Recognition of CyaY by an antibody Fv

The site on CyaY, an iron-sulfur cluster assembly protein from Betaproteobacteria, poses a mixed chemical problem. A helix sets small hydrophobic side chains among charged ones, and beside it lie an acidic turn and the end of the chain. An antibody must cover the nonpolar surface while leaving the polar groups either paired or open to water.

Target: MDEAEFLALAEAVLARLEASIEQAAEAAGVDIDLEPQEGGILKLEFDNRSQIIINRHAAAREIWVAARSGGFHFRSEGEQWVGTRDGAELYAMLSRLISEQAGERVQLLS

Starting Fv: VH: QVQLQQSGTELVMPGASVKMSCKASGYTFTHTTIHWVKQRPGQGLEWIGSINANTRETSHNEKFKGKATLTVDESSSTAYMQLSSLTSEDSAVYFCSRTTNASFLLDYWGQGTSVTVSS VL: DIVLTQSPAILSVSPGERVSFSCRASQNVRIVLHWYQQRTNESPRLIIKYTTLLNSGIPSRFSGSGSGTDFTLSINSVESEDIADYYCQQDLSPPWTFGGGTKLELK

This is the structural model for those sequences.
């Protein structure tokens, strides 16, 4: 996958995650402030002022997630984005991280 | 090779129900969401809804809530759509397609199931 | 619902001519817009993904451009195998929607 292809795909993934997070937060009754930023960055801020930052890393061909519990890197493999260290699926990992920082169960839909 | 194989042509009476199938092969079924699309003769494409093959969570176009029921059988890698209370408006070709969390594209399509509701 | 409006409804061209298909979205869909080809009695076939990217196996005479609300599919030299209906589709937000289609026919 070349850089242009990755950037287009990553933009779509971030747009989908933004919509999915908004929908899941509303369904769970939690308030999450979503802020898209330049350079393919999506920032989440929770009521407790903690953050999750989701961005793309073109050189690595990865999506990176920085959460209170740590940093997570994801690569496209087959039908999924999987963690480069543990193989965890992106939506499942984000649901877990968001739920931890929101204090309520928040389940992303894919 | 990814393949979606749909069940055959249906000729049904008004007021009846029909259940069609979409059997997936060549990939991990539970990594995908199965989508259903309607096409009336000589007309465009209309999204009916989708079902996540892992979680079984569904999403519907509001127009088709109550009309279409979506299910999956993970053990046979098969998705199903049931259409109820059939009218002539339901006469169409119905396609299944898939998306993945990797790309979110309707990249592979079944061959379609033709449904004709007798007048 | 995001409405996709395709124009014109029918394009009639001679082999070898350049042709363009228009798709306009009622809301900003960023680059999350795709193009499908459907030949008579066939399933739709994905040809352009994310506005500009050719799907695997699609001839380089096909191209896509645009962003936001205004999108174009182009064939730079039409061949007889290109006779089909063409649909744009957005999947940024549910319900997922298709344009009404443009029929390509040869003179």

All structures and outcomes described here come from computation, and none has been measured. Binder residues are marked VH or VL, and unmarked residues belong to the target. Numbering runs sequentially along each chain. Each step tests one swap against the working design, the best so far.

Step 1. VL I31->F, in CDR-L1, leaves predicted affinity about level. The isoleucine rests on helix residues A8 and E11, and the ring reaches A12 as well. However, VL V32 loses A12, while VL R30 loses both A15 and its salt bridge to E18. The gains and losses may cancel, and isoleucine stays.

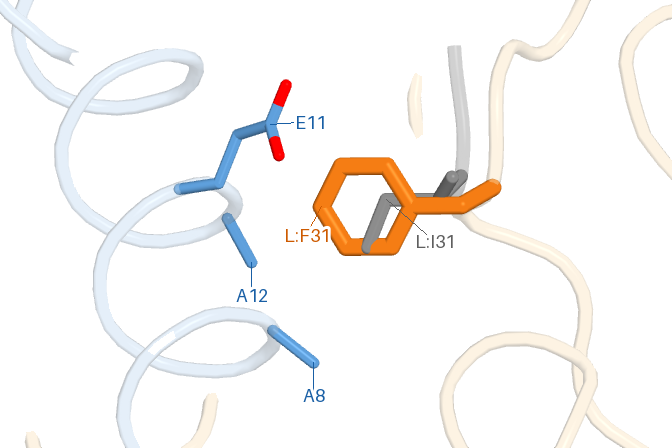
VL I31->F beside A8, E11 and A12, with the old side chain gray, the new one orange and target residues blue. Only one of the repeated predictions is pictured each time, with dashes for its possible hydrogen bonds; the description keeps to bonds found in a majority of the models.

Step 2. With VH Y27->H, in CDR-H1, predicted affinity holds steady. Both rings only graze E79 in the acidic turn. E79 gains a backbone hydrogen bond with VH T28 and a salt bridge with VH R98, but these bring no evident benefit, and the swap is set aside.

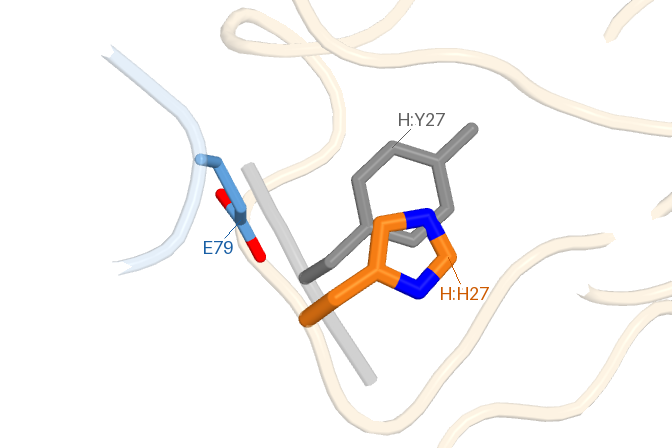
VH Y27->H near E79.

Step 3. Predicted affinity falls sharply on VH T100->Y, in CDR-H3. Threonine sits against E79, whereas tyrosine hardly reaches it. The binder shifts, forming some new contacts at Q80 and R16 but breaking the hold of VH H31 on E79 and Q80. The ring is probably too large for the original arrangement, so threonine remains.

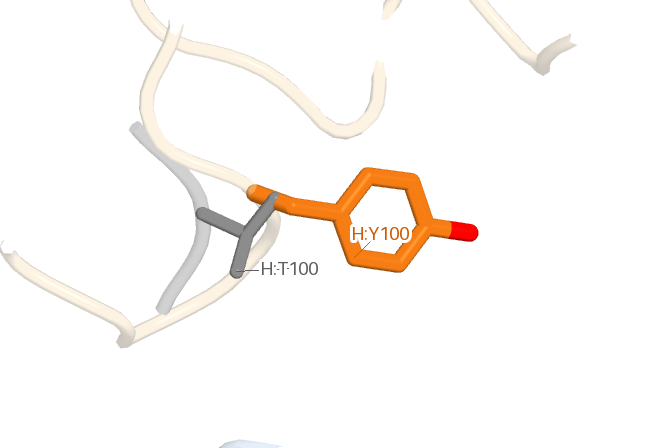
VH T100->Y, with the old binder superimposed on the new pose and no target residue near enough to draw.

Step 4. For VH H31->S, in CDR-H1, predicted affinity falls. Histidine hydrogen-bonds to E79 and lies against both E79 and Q80. Serine also offers a polar group but appears too short to engage either residue properly. The working design keeps histidine.

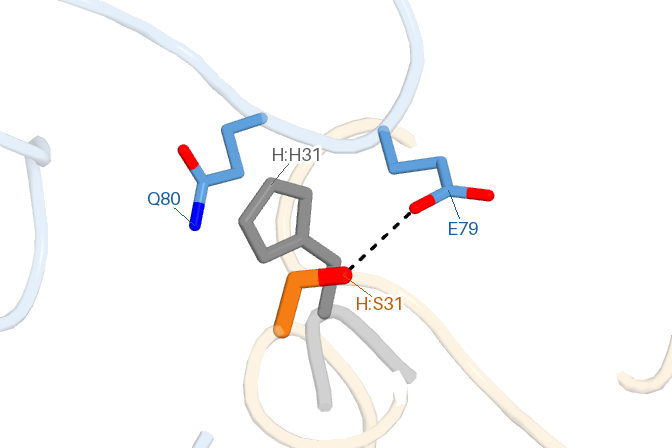
VH H31->S with E79 and Q80.

Step 5. VL P94->Y, in CDR-L3, makes predicted affinity rise. Proline has no consistent partner, while tyrosine reaches L109 near the target's C-terminus. Laying a ring against this leucine plausibly buries enough nonpolar surface to outweigh the loss of a hydrogen bond between VH N101 and S110. Tyrosine enters the working design.

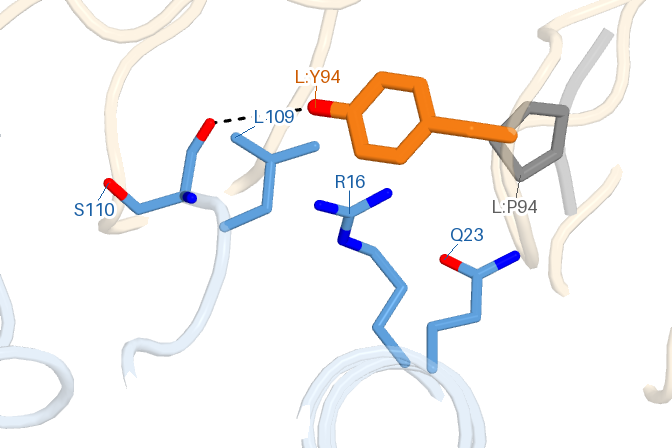
VL P94->Y amid R16, Q23, L109 and S110.

Step 6. When the same position undergoes VL Y94->V, predicted affinity falls. The L109 contact disappears, and VH N101 regains its bond to S110 but leaves Y91. Valine, like proline, is nonpolar yet makes no lasting contact, which suggests that this position needs reach. Tyrosine is retained.

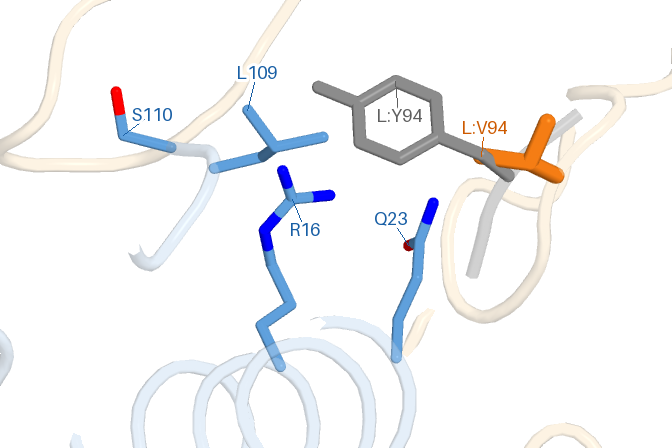
VL Y94->V with R16, Q23, L109 and S110.

Step 7. VL I31->T has little effect on predicted affinity. The smaller, more polar threonine gives up the packing on A8 and E11 and merely brushes E11 and A12. Since phenylalanine is also neutral here, the position seems to contribute little. Isoleucine stays.

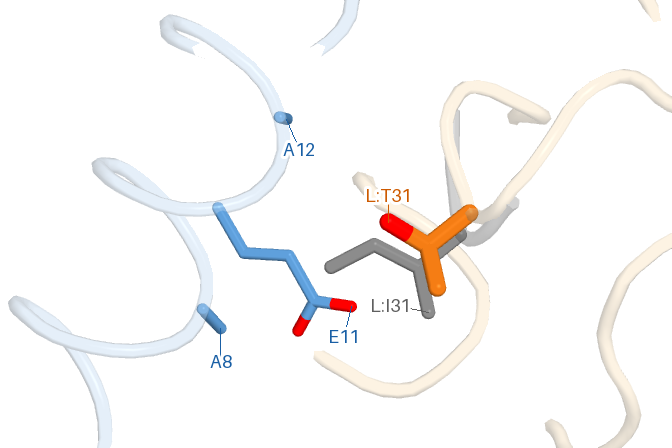
VL I31->T alongside A8, E11 and A12.

Step 8. Predicted affinity rises with VH A102->V, in CDR-H3. Alanine touches E79 and Q80 and forms backbone hydrogen bonds with E79 and W81. Valine loses the bond to E79, keeps the one to W81, and extends the packing to strand residues S76 and W81. Its two extra methyl groups probably fill space that alanine leaves empty. R16 also gains a backbone hydrogen bond with VH S103 and a salt bridge with VL D91. The swap is carried forward.

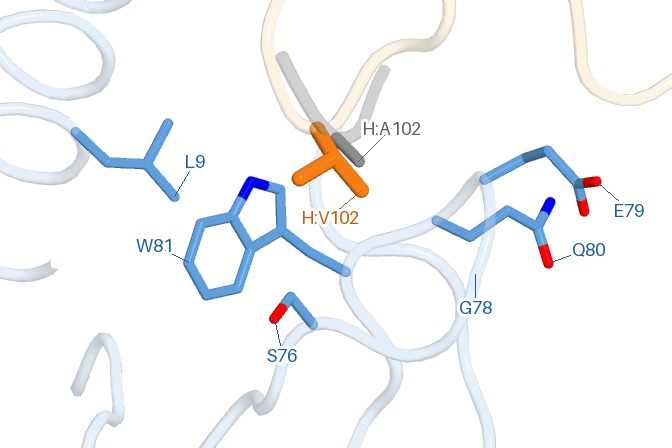
VH A102->V among L9, S76, G78, E79, Q80 and W81.

Step 9. After VH Y27->R, predicted affinity is essentially unchanged. Arginine turns a glancing contact with E79 into packing and a salt bridge, and VL Y94 picks up a backbone hydrogen bond with Q23. An ion pair at the edge of an interface may barely repay the cost of displacing water. As with histidine here, the swap is not kept.

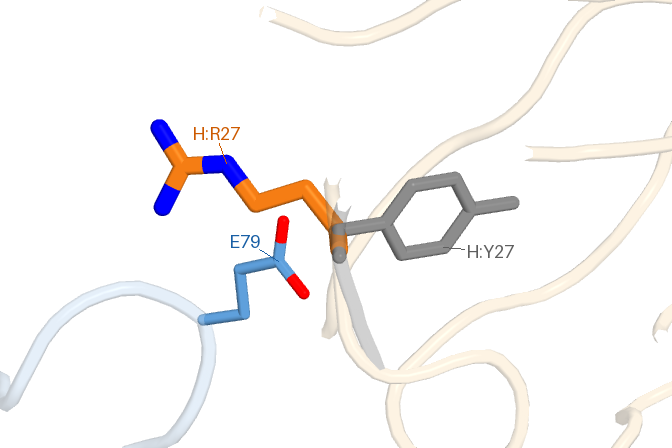
VH Y27->R next to E79.

Step 10. VL S93->L, in CDR-L3, neither raises nor lowers predicted affinity appreciably. Both side chains only skim A19 and Q23, so the added hydrophobic bulk apparently finds little to cover. Serine remains.

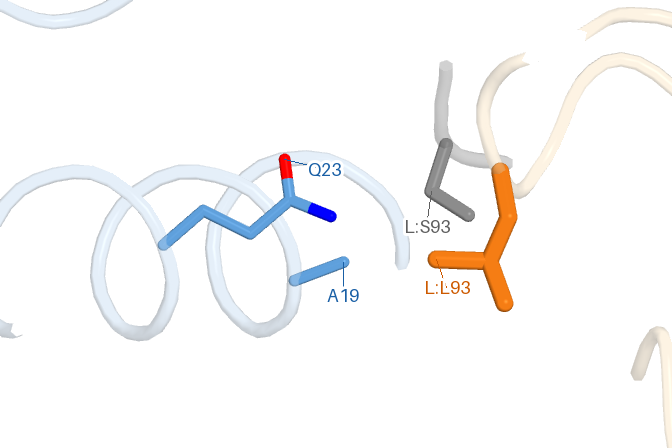
VL S93->L near A19 and Q23.

Step 11. With VL L92->W, also in CDR-L3, predicted affinity falls steeply. Leucine lies across A15 and A19, but tryptophan keeps only A15. VL R30 loses its contacts with A15 and E18, and the bond between VH S103 and R16 breaks. The rigid indole probably fits this stretch of helix poorly and disturbs its neighbors. Leucine is kept.

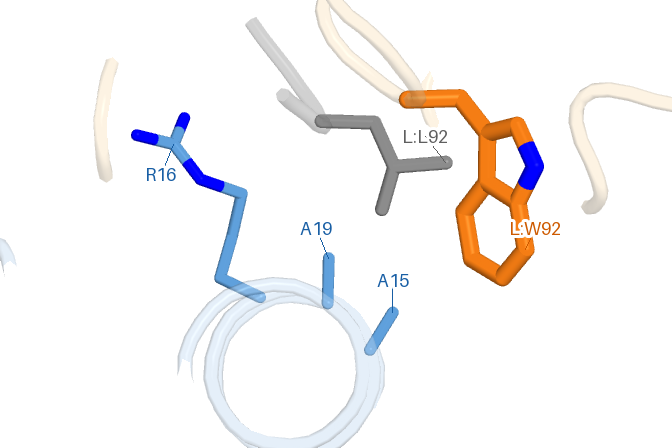
VL L92->W with A15, R16 and A19.

Step 12. Predicted affinity falls for VH F104->W, in CDR-H3. Phenylalanine sits against R16, Y91 and S110. Tryptophan preserves these contacts, reaches L109 and hydrogen-bonds to Y91, while R16 loses its links to VH S103 and VL D91. Those links also vanish in a neutral swap at another position, so the contacts do not fully explain the fall, though the larger ring may crowd the site. Phenylalanine stays.

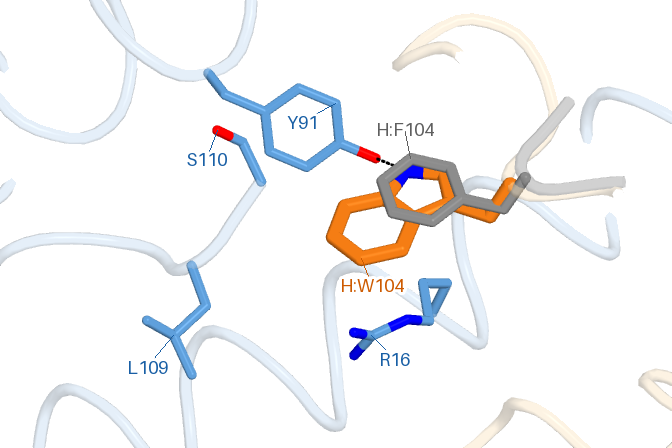
VH F104->W among R16, Y91, L109 and S110.

Step 13. VL R30->D reverses a charge in CDR-L1, and predicted affinity stays about the same. Arginine touches A15 and pairs with E18. Aspartate keeps A15, loses the salt bridge and comes up against the like charge of E11. Water may screen these charges enough to make their sign unimportant. The working design retains arginine.

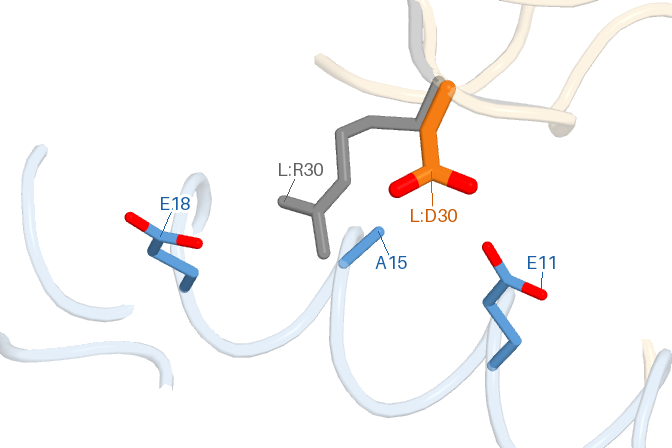
VL R30->D beside E11, A15 and E18.

Step 14. On VH T33->S, in CDR-H1, predicted affinity scarcely moves. Either hydroxyl-bearing residue makes only faint contact with S110, so the methyl group seems dispensable. VH N101 settles against S110, and R16 loses its links to VH S103 and VL D91, with no clear net effect. Threonine remains.

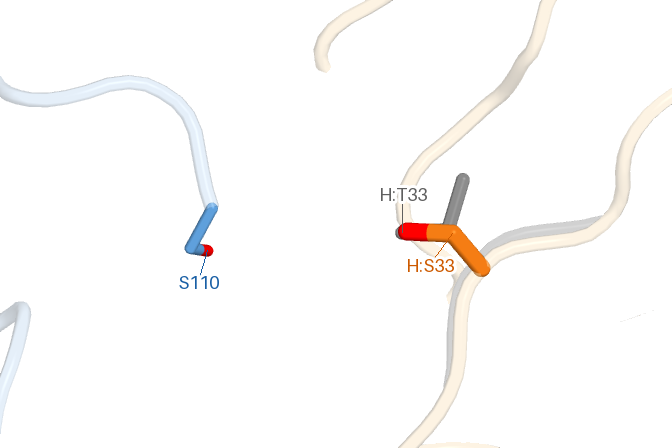
VH T33->S near S110.

Step 15. VH N101->H, in CDR-H3, makes predicted affinity rise. Asparagine hydrogen-bonds to E89 and touches Y91. Histidine instead lies against S110, and the backbones of both VH H101 and VH V102 now bond to the backbone of E79. VH T32 also meets E79, and VH T33 bonds to the backbone of S110. The bonds from VH H31 to E79 and VH S103 to R16 are lost, as is the contact of VL L53 with A8. Better seating of CDR-H3 along the turn may outweigh these losses, and the swap is kept.

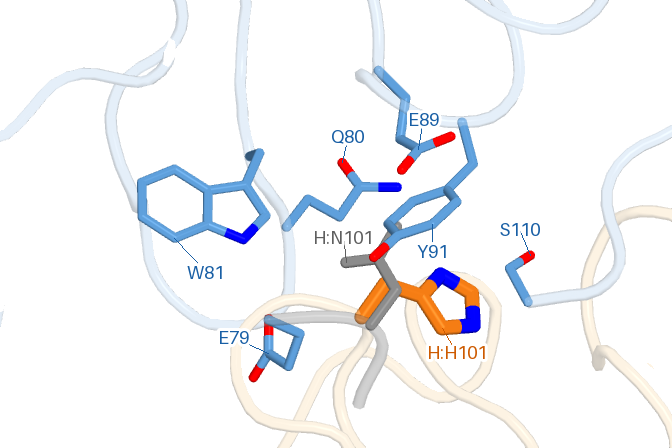
VH N101->H with E79, Q80, W81, E89, Y91 and S110.

The best design combines VL P94->Y, VH A102->V and VH N101->H. Its predicted affinity is far above that of the starting Fv, and its interface is modelled with confidence.

Final Fv: VH: QVQLQQSGTELVMPGASVKMSCKASGYTFTHTTIHWVKQRPGQGLEWIGSINANTRETSHNEKFKGKATLTVDESSSTAYMQLSSLTSEDSAVYFCSRTTHVSFLLDYWGQGTSVTVSS VL: DIVLTQSPAILSVSPGERVSFSCRASQNVRIVLHWYQQRTNESPRLIIKYTTLLNSGIPSRFSGSGSGTDFTLSINSVESEDIADYYCQQDLSYPWTFGGGTKLELK

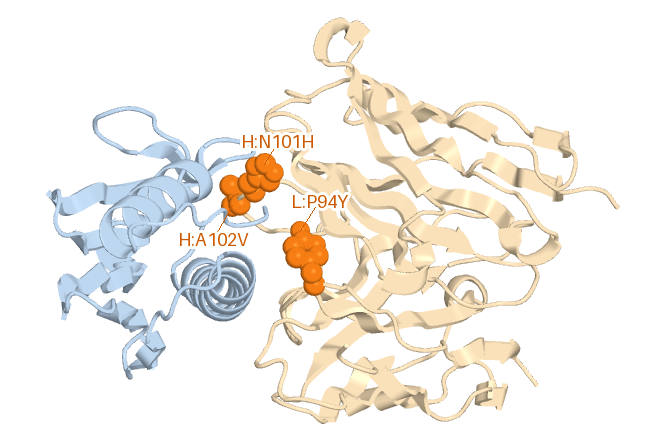
The final complex, with the target pale blue, the binder pale orange and side chains that differ from the start as orange spheres.

The predictions favor a binder that fits closely along the E79 turn and its flanking strands. This takes a compact threonine at VH 100, a histidine at VH 101 that allows backbone pairing with E79, and a small branched valine at VH 102. VH 31 needs the length of histidine to cover E79 and Q80. Toward the helix and C-terminus, the preferred side chains are phenylalanine at VH 104 against R16 and Y91, leucine at VL 92 over A15, and a long aromatic residue such as tyrosine at VL 94 to reach L109.

The predictions disfavor oversized rings at VH 100, VH 104 and VL 92, and short side chains at VH 31 and VL 94. VH 27, VH 33, VL 30, VL 31 and VL 93 tolerate the swaps tried without benefiting from them. On this surface, matching side-chain size to the available space appears to matter more than adding peripheral salt bridges.